# Replacements in a nanobody designed against a dodecin domain-containing protein

The target was a dodecin domain-containing protein from Rhodopila globiformis.

Target sequence: MAVASVTKITAASADGFDAAVREGLERANKTLRNITGLHVMEQKASVNNGKISEYRVTMEVTFILES

Starting nanobody (the binder, numbered sequentially along its chain): QVQLQESGGGLVMTGGSLRLSCAVSGRTLSTLTMAWFRQAPGKEREFVSGMDVILDRTYSADSVKDRFTISRDKTKNTVYLQMNSLKPEDTAVYYCAATSRLYIDGLPPEDEYQYWGQGTQVTVSS

This is the structural model for those sequences.
Amino acid sequence: MAVASVTKITAASADGFDAAVREGLERANKTLRNITGLHVMEQKASVNNGKISEYRVTMEVTFILES
Amino acid sequence: QVQLQESGGGLVMTGGSLRLSCAVSGRTLSTLTMAWFRQAPGKEREFVSGMDVILDRTYSADSVKDRFTISRDKTKNTVYLQMNSLKPEDTAVYYCAATSRLYIDGLPPEDEYQYWGQGTQVTVSS
């Protein structure tokens, strides 16, 4: 019998929203066990002088609690 | 607001090919999980093929996996379903669906797809 927990994180990349998600997942894997999925909640970009300087995502990461 | 628009359906002879397109607006494709479903008259809607754009993984139902190929073009924000060797049993309304959820093992179940197109009719005649 498994119980899931969800934590919200933000991650950023200069290379795109998909790169930001992959960075966020990588960092989450360093501290959470049994990650089963994620949900991208928000996608925001920082703009400087008419150009995108940073891609930022907010996501919920789901992982299974061990008993 | 995310919107999905299918195109490319039509009438084709048995053994023919069609390419369906699903144009995505309101959100970049790059963080979506995309799938094609179909519904034949009198039948329940069923999964056809899908992809996780973030991890670049694809999945197809056994009945179509050697004939249908899902792909995407991130610059056009569009997902495609290439349908080869079409059979009369492939006749259905084909729906594009999308979700911002990603599962590590497999695709989300049908009821977790958040956005749906209006469908495009594919008719395969003998």

All structures and changes in binding were computational predictions, and none was confirmed by measurement.

## Mutant 1: p.Tyr103Ser

Edited by p.Tyr103Ser, the binder was predicted to bind the target far less strongly. Tyr103, in CDR3, had only grazed the target's strand residues Thr36 and Gly37, yet with serine the complex could not be reliably modelled. So light a contact did not explain the loss, although the aromatic ring may have supported the shape of the loop. The starting design was kept.

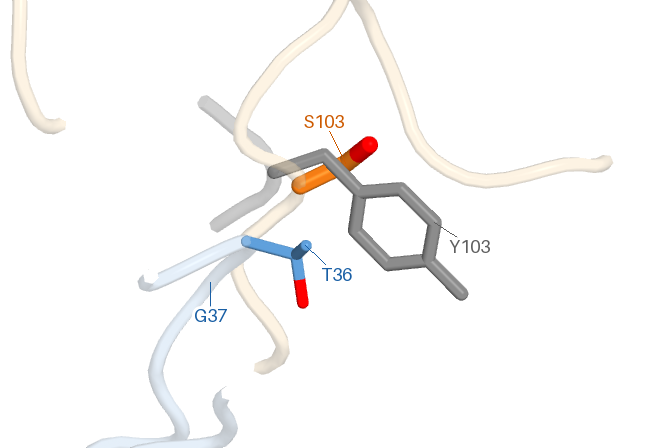
Close-up of p.Tyr103Ser laid onto the earlier design's pose, with the old side chain in gray, the new one in orange and target Thr36 and Gly37 in blue. Each close-up shows one of several predicted models, with close polar atoms joined by dashes; the description keeps to bonds found in a majority of the models.

## Mutant 2: p.Arg27Phe, p.Asp52Ser and p.Leu102Ile

Together, p.Arg27Phe, p.Asp52Ser and p.Leu102Ile were predicted to be stabilizing for binding. In CDR1, Phe27 rested against target Val40 and Gln43, which arginine had only brushed. Position 52, in CDR2, made no lasting contact as either residue. In CDR3, Ile102 preserved leucine's packing and main-chain hydrogen bond with target Leu38. The binder also gained contacts with the target helix, Thr31 reaching Val21 and Ile54 reaching Asp18 and Arg22.

A phenyl ring plausibly suited the nonpolar valine better than a charged group did, but no single replacement could be credited. All three were carried forward in what became the best design so far.

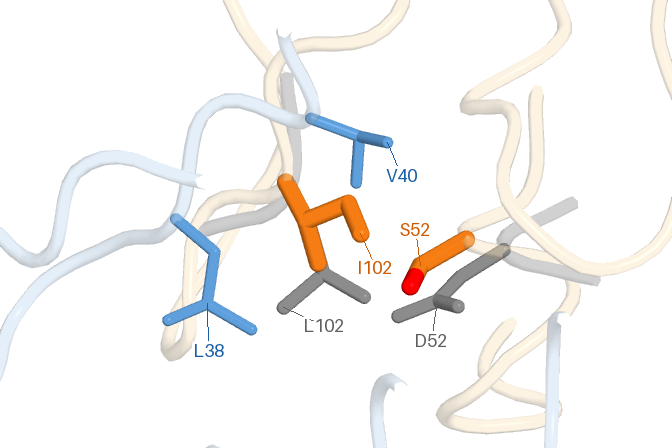
Close-up of p.Leu102Ile and p.Asp52Ser with target Leu38 and Val40.

## Mutant 3: p.Thr28Arg, p.Arg101Ser and p.Ile104Val

With p.Thr28Arg, p.Arg101Ser and p.Ile104Val engineered into the binder, the target was expected to find it a much looser partner. In CDR1, Thr28 had lain against target Phe17. In CDR3, Arg101 had leaned on target His39, while Ile104 had covered target Ile35 and Thr36 and formed a main-chain hydrogen bond with the latter. No dependable arrangement emerged for the mutant. Shortening both CDR3 side chains may have cost packing, and arginine may have crowded Phe17, but these effects were not separable. None of the replacements was retained.

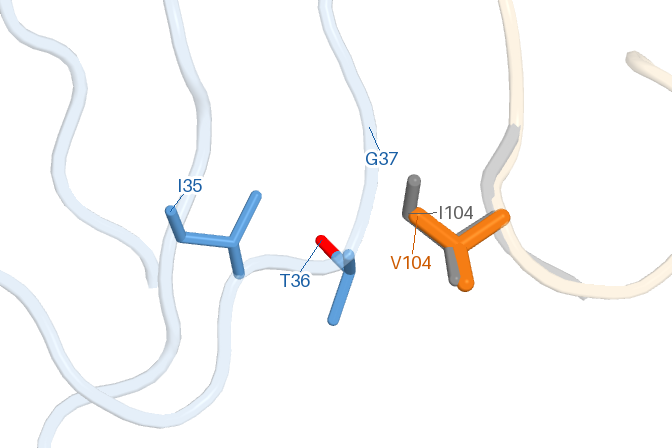
Close-up of p.Ile104Val with target Ile35, Thr36 and Gly37.

## Mutant 4: p.Ser30Pro, p.Ser100Leu and p.Ile104Ala

Here p.Ser30Pro, p.Ser100Leu and p.Ile104Ala sharply lowered predicted binding. Ser30, in CDR1, had touched target Asp18. Ser100, in CDR3, had hydrogen-bonded to target His39 and, through both its main chain and its side chain, to the backbone of target Val40. The mutant's placement on the target was uncertain. Each replacement carried a possible cost: proline restricts the backbone, leucine has no hydroxyl, and alanine offers little to cover target Ile35 and Thr36. The set was dropped.

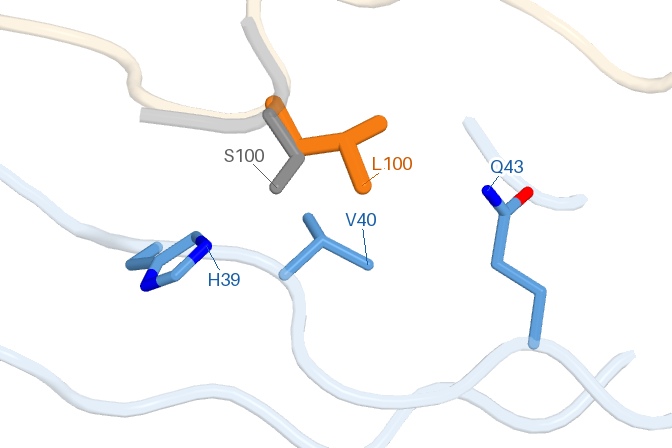
Close-up of p.Ser100Leu with target His39, Val40 and Gln43.

## Mutant 5: p.Ser100Asp

Carrying p.Ser100Asp alone, the binder was predicted to hold the target much less strongly. Asp100 still hydrogen-bonded to target His39, now also pressing against it, and kept the main-chain pairing with target Val40. However, the additional bond to the Val40 backbone and the packing on that residue disappeared, as did a backbone hydrogen bond between binder Ile54 and target Arg22.

A serine hydroxyl can donate a hydrogen bond, whereas a charged carboxylate only accepts and is costly to bury. The edge of the target strand therefore seemed to need a small, neutral donor here, and Ser100 stayed.

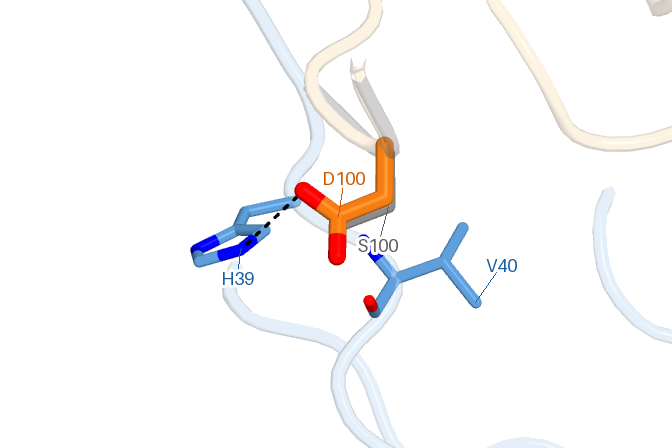
Close-up of p.Ser100Asp with target His39 and Val40.

## Mutant 6: p.Ile54Asp, p.Ser100Asn and p.Ile104Tyr

The combination of p.Ile54Asp, p.Ser100Asn and p.Ile104Tyr was computed to be strongly destabilizing for binding. Ile54, in CDR2, had nestled against Asp18, Val21 and Arg22 of the target helix, while Ser100 and Ile104 had held CDR3 along the target strand. The mutant yielded no trustworthy complex. It put a charge at the helix and larger side chains at the strand simultaneously, so the loss could not be assigned to either region. The best design so far was unchanged.

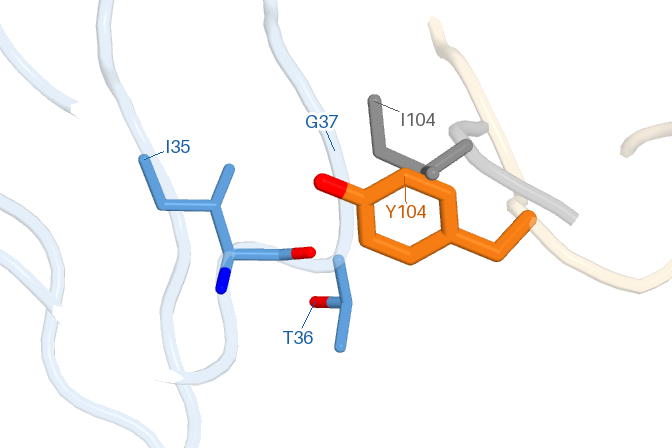
Close-up of p.Ile104Tyr laid onto the earlier design's pose, with target Ile35, Thr36 and Gly37.

## Mutant 7: p.Thr31Asn

With p.Thr31Asn introduced, the target was predicted to find the binder an essentially unchanged partner. Thr31, in CDR1, had fitted against target Phe17, Asp18 and Val21 and hydrogen-bonded to target Gln43. Asparagine kept the Gln43 bond and the Val21 contact and added a hydrogen bond to the Phe17 backbone. Packing was lost elsewhere, between binder Thr28 and target Phe17 and between binder Ile102 and target Leu38. The amide appeared able to take over the hydroxyl's polar role without a net gain, and threonine was kept.

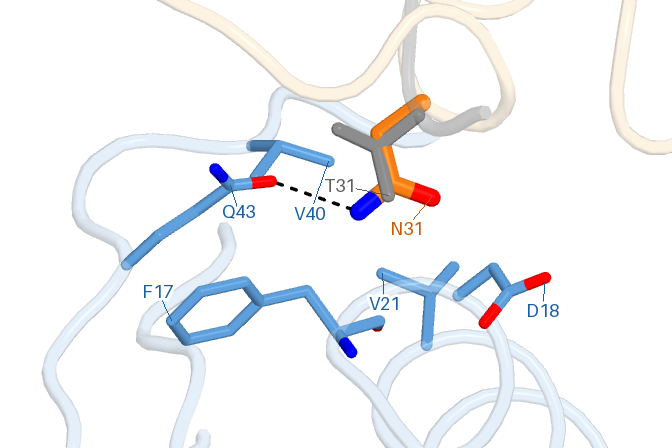
Close-up of p.Thr31Asn with target Phe17, Asp18, Val21, Val40 and Gln43.

## Mutant 8: p.Leu29Ser

In this mutant, p.Leu29Ser raised predicted binding. Neither leucine nor serine at this CDR1 position touched the target consistently. The differences lay elsewhere: binder Ile104 gained a nonpolar contact with Leu25 of the target helix, and binder Thr28 lost its packing against target Phe17. The smaller residue may have let the loops settle differently, but the contacts offered no direct explanation. Ser29 was carried into the new best design so far.

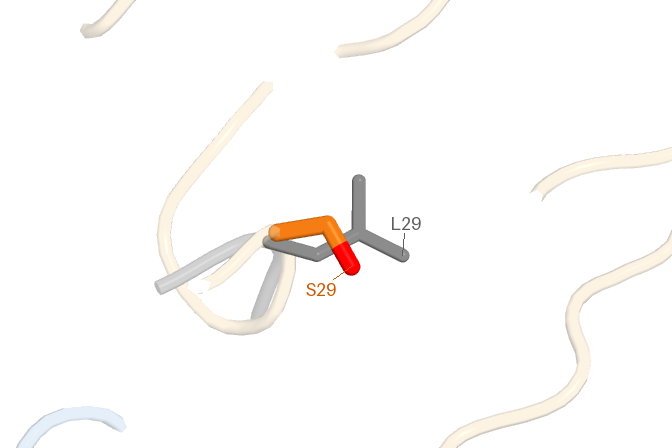
Close-up of p.Leu29Ser, with no target residue near enough to be drawn.

## Mutant 9: p.Ile54Asp

Edited by p.Ile54Asp alone, the binder was expected to bind far less strongly. Ile54 had sat against target Asp18 and Val21, with a backbone hydrogen bond to target Arg22, and the aspartate mutant could not be placed with confidence. Although the nearby arginine might have offered a salt bridge, the replacement would have removed nonpolar cover from Val21 and brought a like charge close to Asp18. These costs probably dominated, and Ile54 was retained.

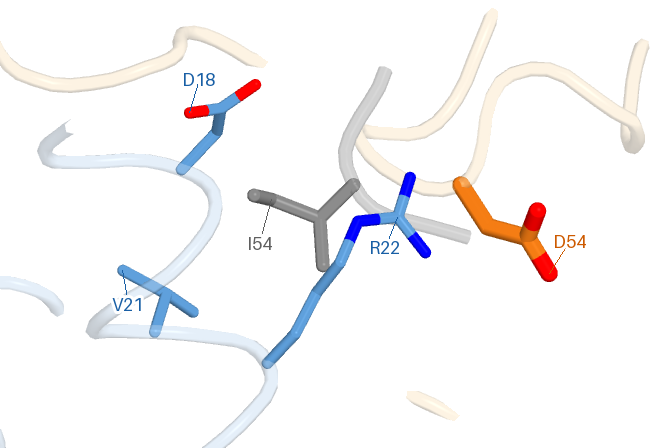
Close-up of p.Ile54Asp laid onto the earlier design's pose, with target Asp18, Val21 and Arg22.

## Mutant 10: p.Thr31Val

The replacement p.Thr31Val was predicted to be severely destabilizing for binding. Thr31 had contacted target Phe17, Asp18, Val21 and Gln43, hydrogen-bonding to the last, whereas no reliable binding geometry was found with valine. Valine has nearly the shape of threonine but carries a methyl in place of the hydroxyl. Since asparagine had been tolerated, the result pointed to the hydrogen bond with Gln43 as the essential feature. Valine was not adopted.

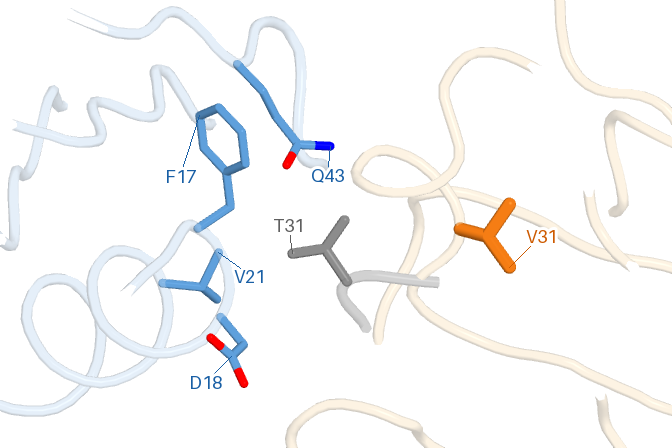
Close-up of p.Thr31Val laid onto the earlier design's pose, with target Phe17, Asp18, Val21 and Gln43.

## Mutant 11: p.Leu55Met

Once p.Leu55Met was engineered into the binder, the target was predicted to find it a tighter partner. This CDR2 position only skimmed target Leu25, whether it held leucine or methionine. The new interaction was a backbone hydrogen bond between nearby binder Val53 and target Arg22. The flexible, unbranched methionine may have allowed CDR2 to sit more favorably against the helix while remaining nonpolar beside Leu25. This mutant became the best design so far.

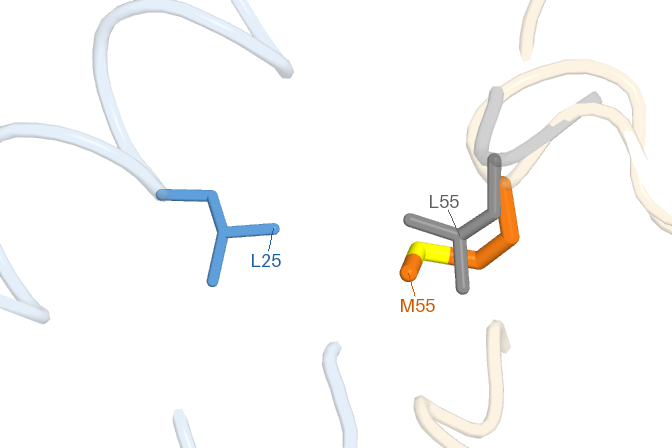
Close-up of p.Leu55Met with target Leu25.

## Mutant 12: p.Thr31Ile

Here p.Thr31Ile greatly lowered computed binding. Threonine had been lodged against target Phe17, Val21 and Gln43 and had kept its hydrogen bond to Gln43, but isoleucine left the complex without a credible model. Like valine, it could not supply that bond, and its extra nonpolar bulk apparently did not compensate despite the hydrophobic neighbors. Thr31 remained.

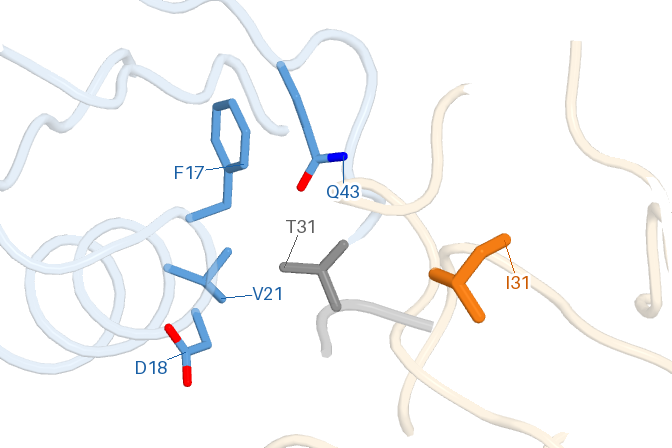
Close-up of p.Thr31Ile laid onto the earlier design's pose, with target Phe17, Asp18, Val21 and Gln43.

## Mutant 13: p.Phe27Leu, p.Ser30Gln and p.Ile104Leu

With p.Phe27Leu, p.Ser30Gln and p.Ile104Leu, the binder was predicted to bind about as strongly as before. Phe27 had by now only brushed target Gln43, and Leu27 was similarly peripheral near target Phe17 and Ile52. Gln30 preserved serine's contact with target Asp18 and added hydrogen bonds to the backbone of target Phe17 and Asp18. Binder Thr28 came to rest on target Gln43.

Leu104 kept the contacts with target Ile35 and Thr36, including the main-chain bond, but exchanged target Leu25 for Gly37. Gains and losses may have cancelled, or each may have been small. The set was not carried forward.

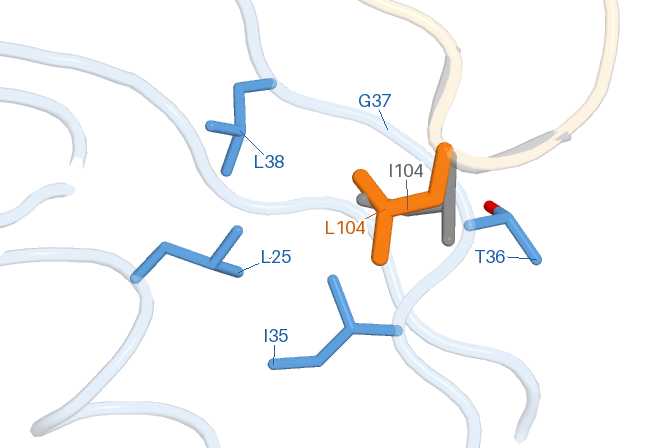
Close-up of p.Ile104Leu with target Leu25, Ile35, Thr36, Gly37 and Leu38.

## Mutant 14: p.Ile104Tyr

On its own, p.Ile104Tyr was computed to be highly destabilizing for binding. Tyrosine kept isoleucine's contacts with target Leu25, Ile35 and Thr36, including the main-chain bond, and even added a hydrogen bond to target Asn29. Further along CDR3, however, Ser100 lost its additional bond to the backbone of target Val40, as had also happened with p.Ser100Asp. The large ring may have shifted the loop along the strand edge, costing more than the new bond returned. Ile104 was kept.

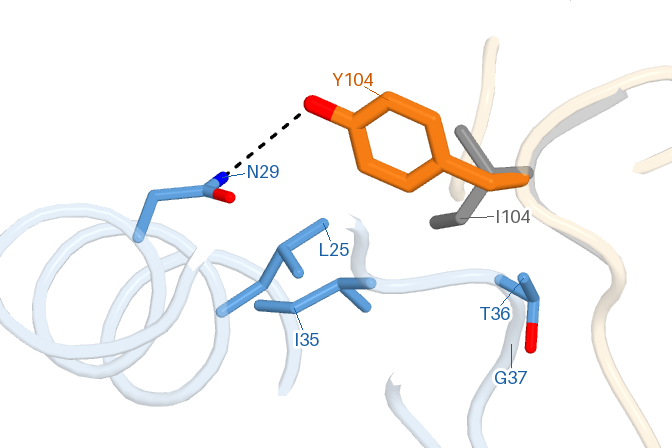
Close-up of p.Ile104Tyr with target Leu25, Asn29, Ile35, Thr36 and Gly37.

## Mutant 15: p.Ile54Arg

With p.Ile54Arg built in, the target was expected to find the binder a far looser partner. Ile54 had lain across target Asp18, Val21 and Arg22 with a backbone hydrogen bond to Arg22, and no convincing complex was obtained with arginine. A positive charge might have paired with Asp18, but it would also have approached Arg22 and covered Val21 poorly. Both charges had now fared badly, suggesting that this patch favored nonpolar packing despite its charged rim. Arginine was discarded.

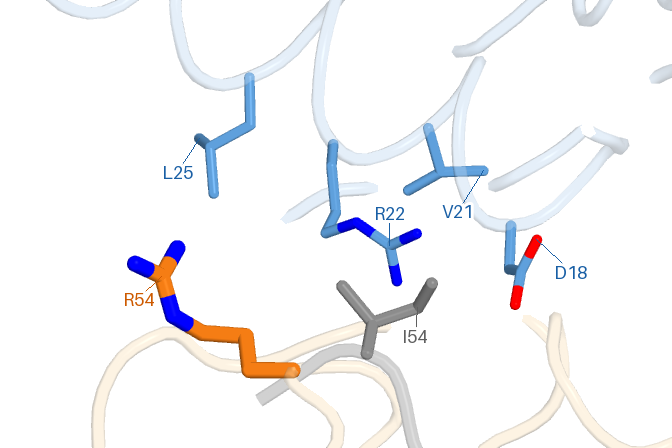
Close-up of p.Ile54Arg with target Asp18, Val21, Arg22 and Leu25.

## Mutant 16: p.Ile54Trp, p.Arg101Tyr and p.Tyr103His

Jointly, p.Ile54Trp, p.Arg101Tyr and p.Tyr103His lowered predicted binding by a wide margin. Beforehand, Ile54 had fitted against the target helix, Arg101 had rested on target His39, and Tyr103 had lightly touched target Thr36 and Gly37. The mutant's position could not be established. Tryptophan may have been too bulky for the helix contact, but either CDR3 replacement could also have been responsible. None was retained.

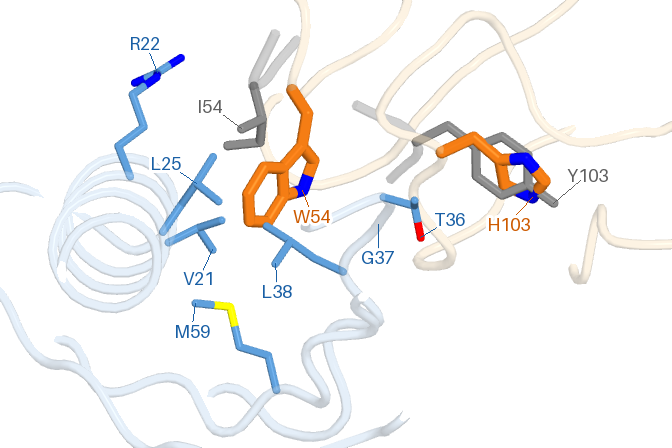
Close-up of p.Ile54Trp and p.Tyr103His laid onto the earlier design's pose, with target Val21, Arg22, Leu25, Thr36, Gly37, Leu38 and Met59.

## Mutant 17: p.Phe27Met, p.Thr28Lys and p.Arg101Lys

Edited by p.Phe27Met, p.Thr28Lys and p.Arg101Lys, the binder was predicted to bind much less strongly. Met27 made fuller contact with target Gln43 than phenylalanine had, Lys28 lost threonine's marginal contacts with target Phe17 and Gln43, and Lys101 lay against target His39 as arginine had. These local differences were modest, but binder Thr31 lost its contact with target Val21, and binder Ile54 lost its backbone bond to target Arg22. A weaker hold on the helix may have explained the outcome, though it could not be traced to one replacement. The best design so far stood.

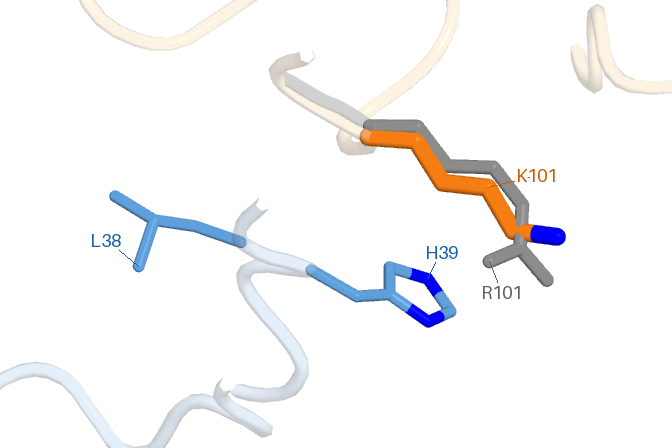
Close-up of p.Arg101Lys with target Leu38 and His39.

## Mutant 18: p.Phe27Tyr

The replacement p.Phe27Tyr was predicted to be roughly neutral for binding. Tyrosine lay against target Gln43, which phenylalanine had only grazed, but its hydroxyl formed no new hydrogen bond to the target. The position seemed peripheral enough to accommodate either ring, and Phe27 was kept.

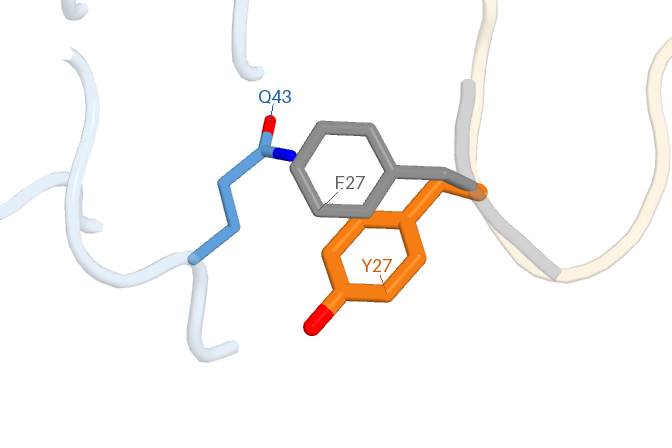
Close-up of p.Phe27Tyr with target Gln43.

## Mutant 19: p.Phe27Arg, p.Ile54Phe and p.Met55Phe

With p.Phe27Arg, p.Ile54Phe and p.Met55Phe engineered into the binder, the target was predicted to find it a much looser partner. Phe27 and Met55 had made only glancing contacts, with target Gln43 and Leu25 respectively, while Ile54 had engaged target Asp18, Val21 and Arg22. The mutant gave no dependable complex. Adjacent rings in CDR2 may have crowded the helix, although the return to the original Arg27 could also have contributed. The set was not adopted.

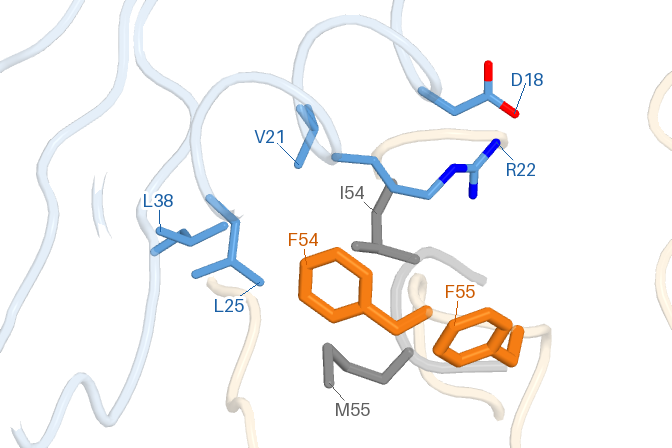
Close-up of p.Ile54Phe and p.Met55Phe with target Asp18, Val21, Arg22, Leu25 and Leu38.

## The final design and the target's preferences

The best design overall was mutant 11, which carried p.Arg27Phe, p.Leu29Ser, p.Asp52Ser, p.Leu55Met and p.Leu102Ile. It was predicted to bind far more strongly than the starting nanobody, and its interface was modelled with confidence.

Final sequence: QVQLQESGGGLVMTGGSLRLSCAVSGFTSSTLTMAWFRQAPGKEREFVSGMSVIMDRTYSADSVKDRFTISRDKTKNTVYLQMNSLKPEDTAVYYCAATSRIYIDGLPPEDEYQYWGQGTQVTVSS

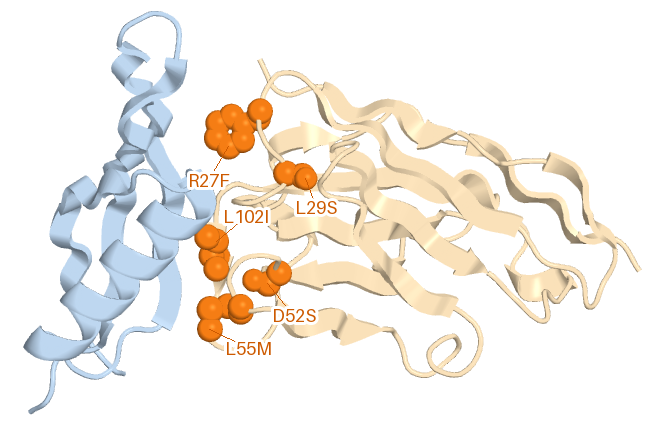
The whole final complex, with the target in pale blue, the binder in pale orange and side chains that differ from the start as orange spheres.

Along the target strand, the predictions favored a CDR3 that paired its main chain with target Val40, Leu38 and Thr36 through binder positions 100, 102 and 104. Position 100 did best with serine, a small donor that also bonded to target His39 and the Val40 backbone. Positions 102 and 104 suited medium-sized aliphatic side chains, with Ile104 reaching target Leu25 and Ile35. Binder Tyr103 mattered despite its light contact, and Arg101, beside target His39, was never varied alone.

At the target helix, the predictions favored a compact nonpolar residue at binder position 54, against target Asp18, Val21 and Arg22, with the CDR2 backbone bonded to Arg22. Binder position 31 needed a small polar side chain, threonine or asparagine, able to bond to target Gln43. Ser29 and Met55 improved predicted binding with little or no direct contact, apparently by adjusting how the loops sat.

The predictions disfavored a charge at binder position 54, a purely nonpolar residue at 31, aspartate at 100, serine at 103 and tyrosine at 104. Aromatic residues at 54 also fared poorly, though only in combinations. Preserving the existing hydrogen bonds generally appeared to matter more than adding new ones at the rim.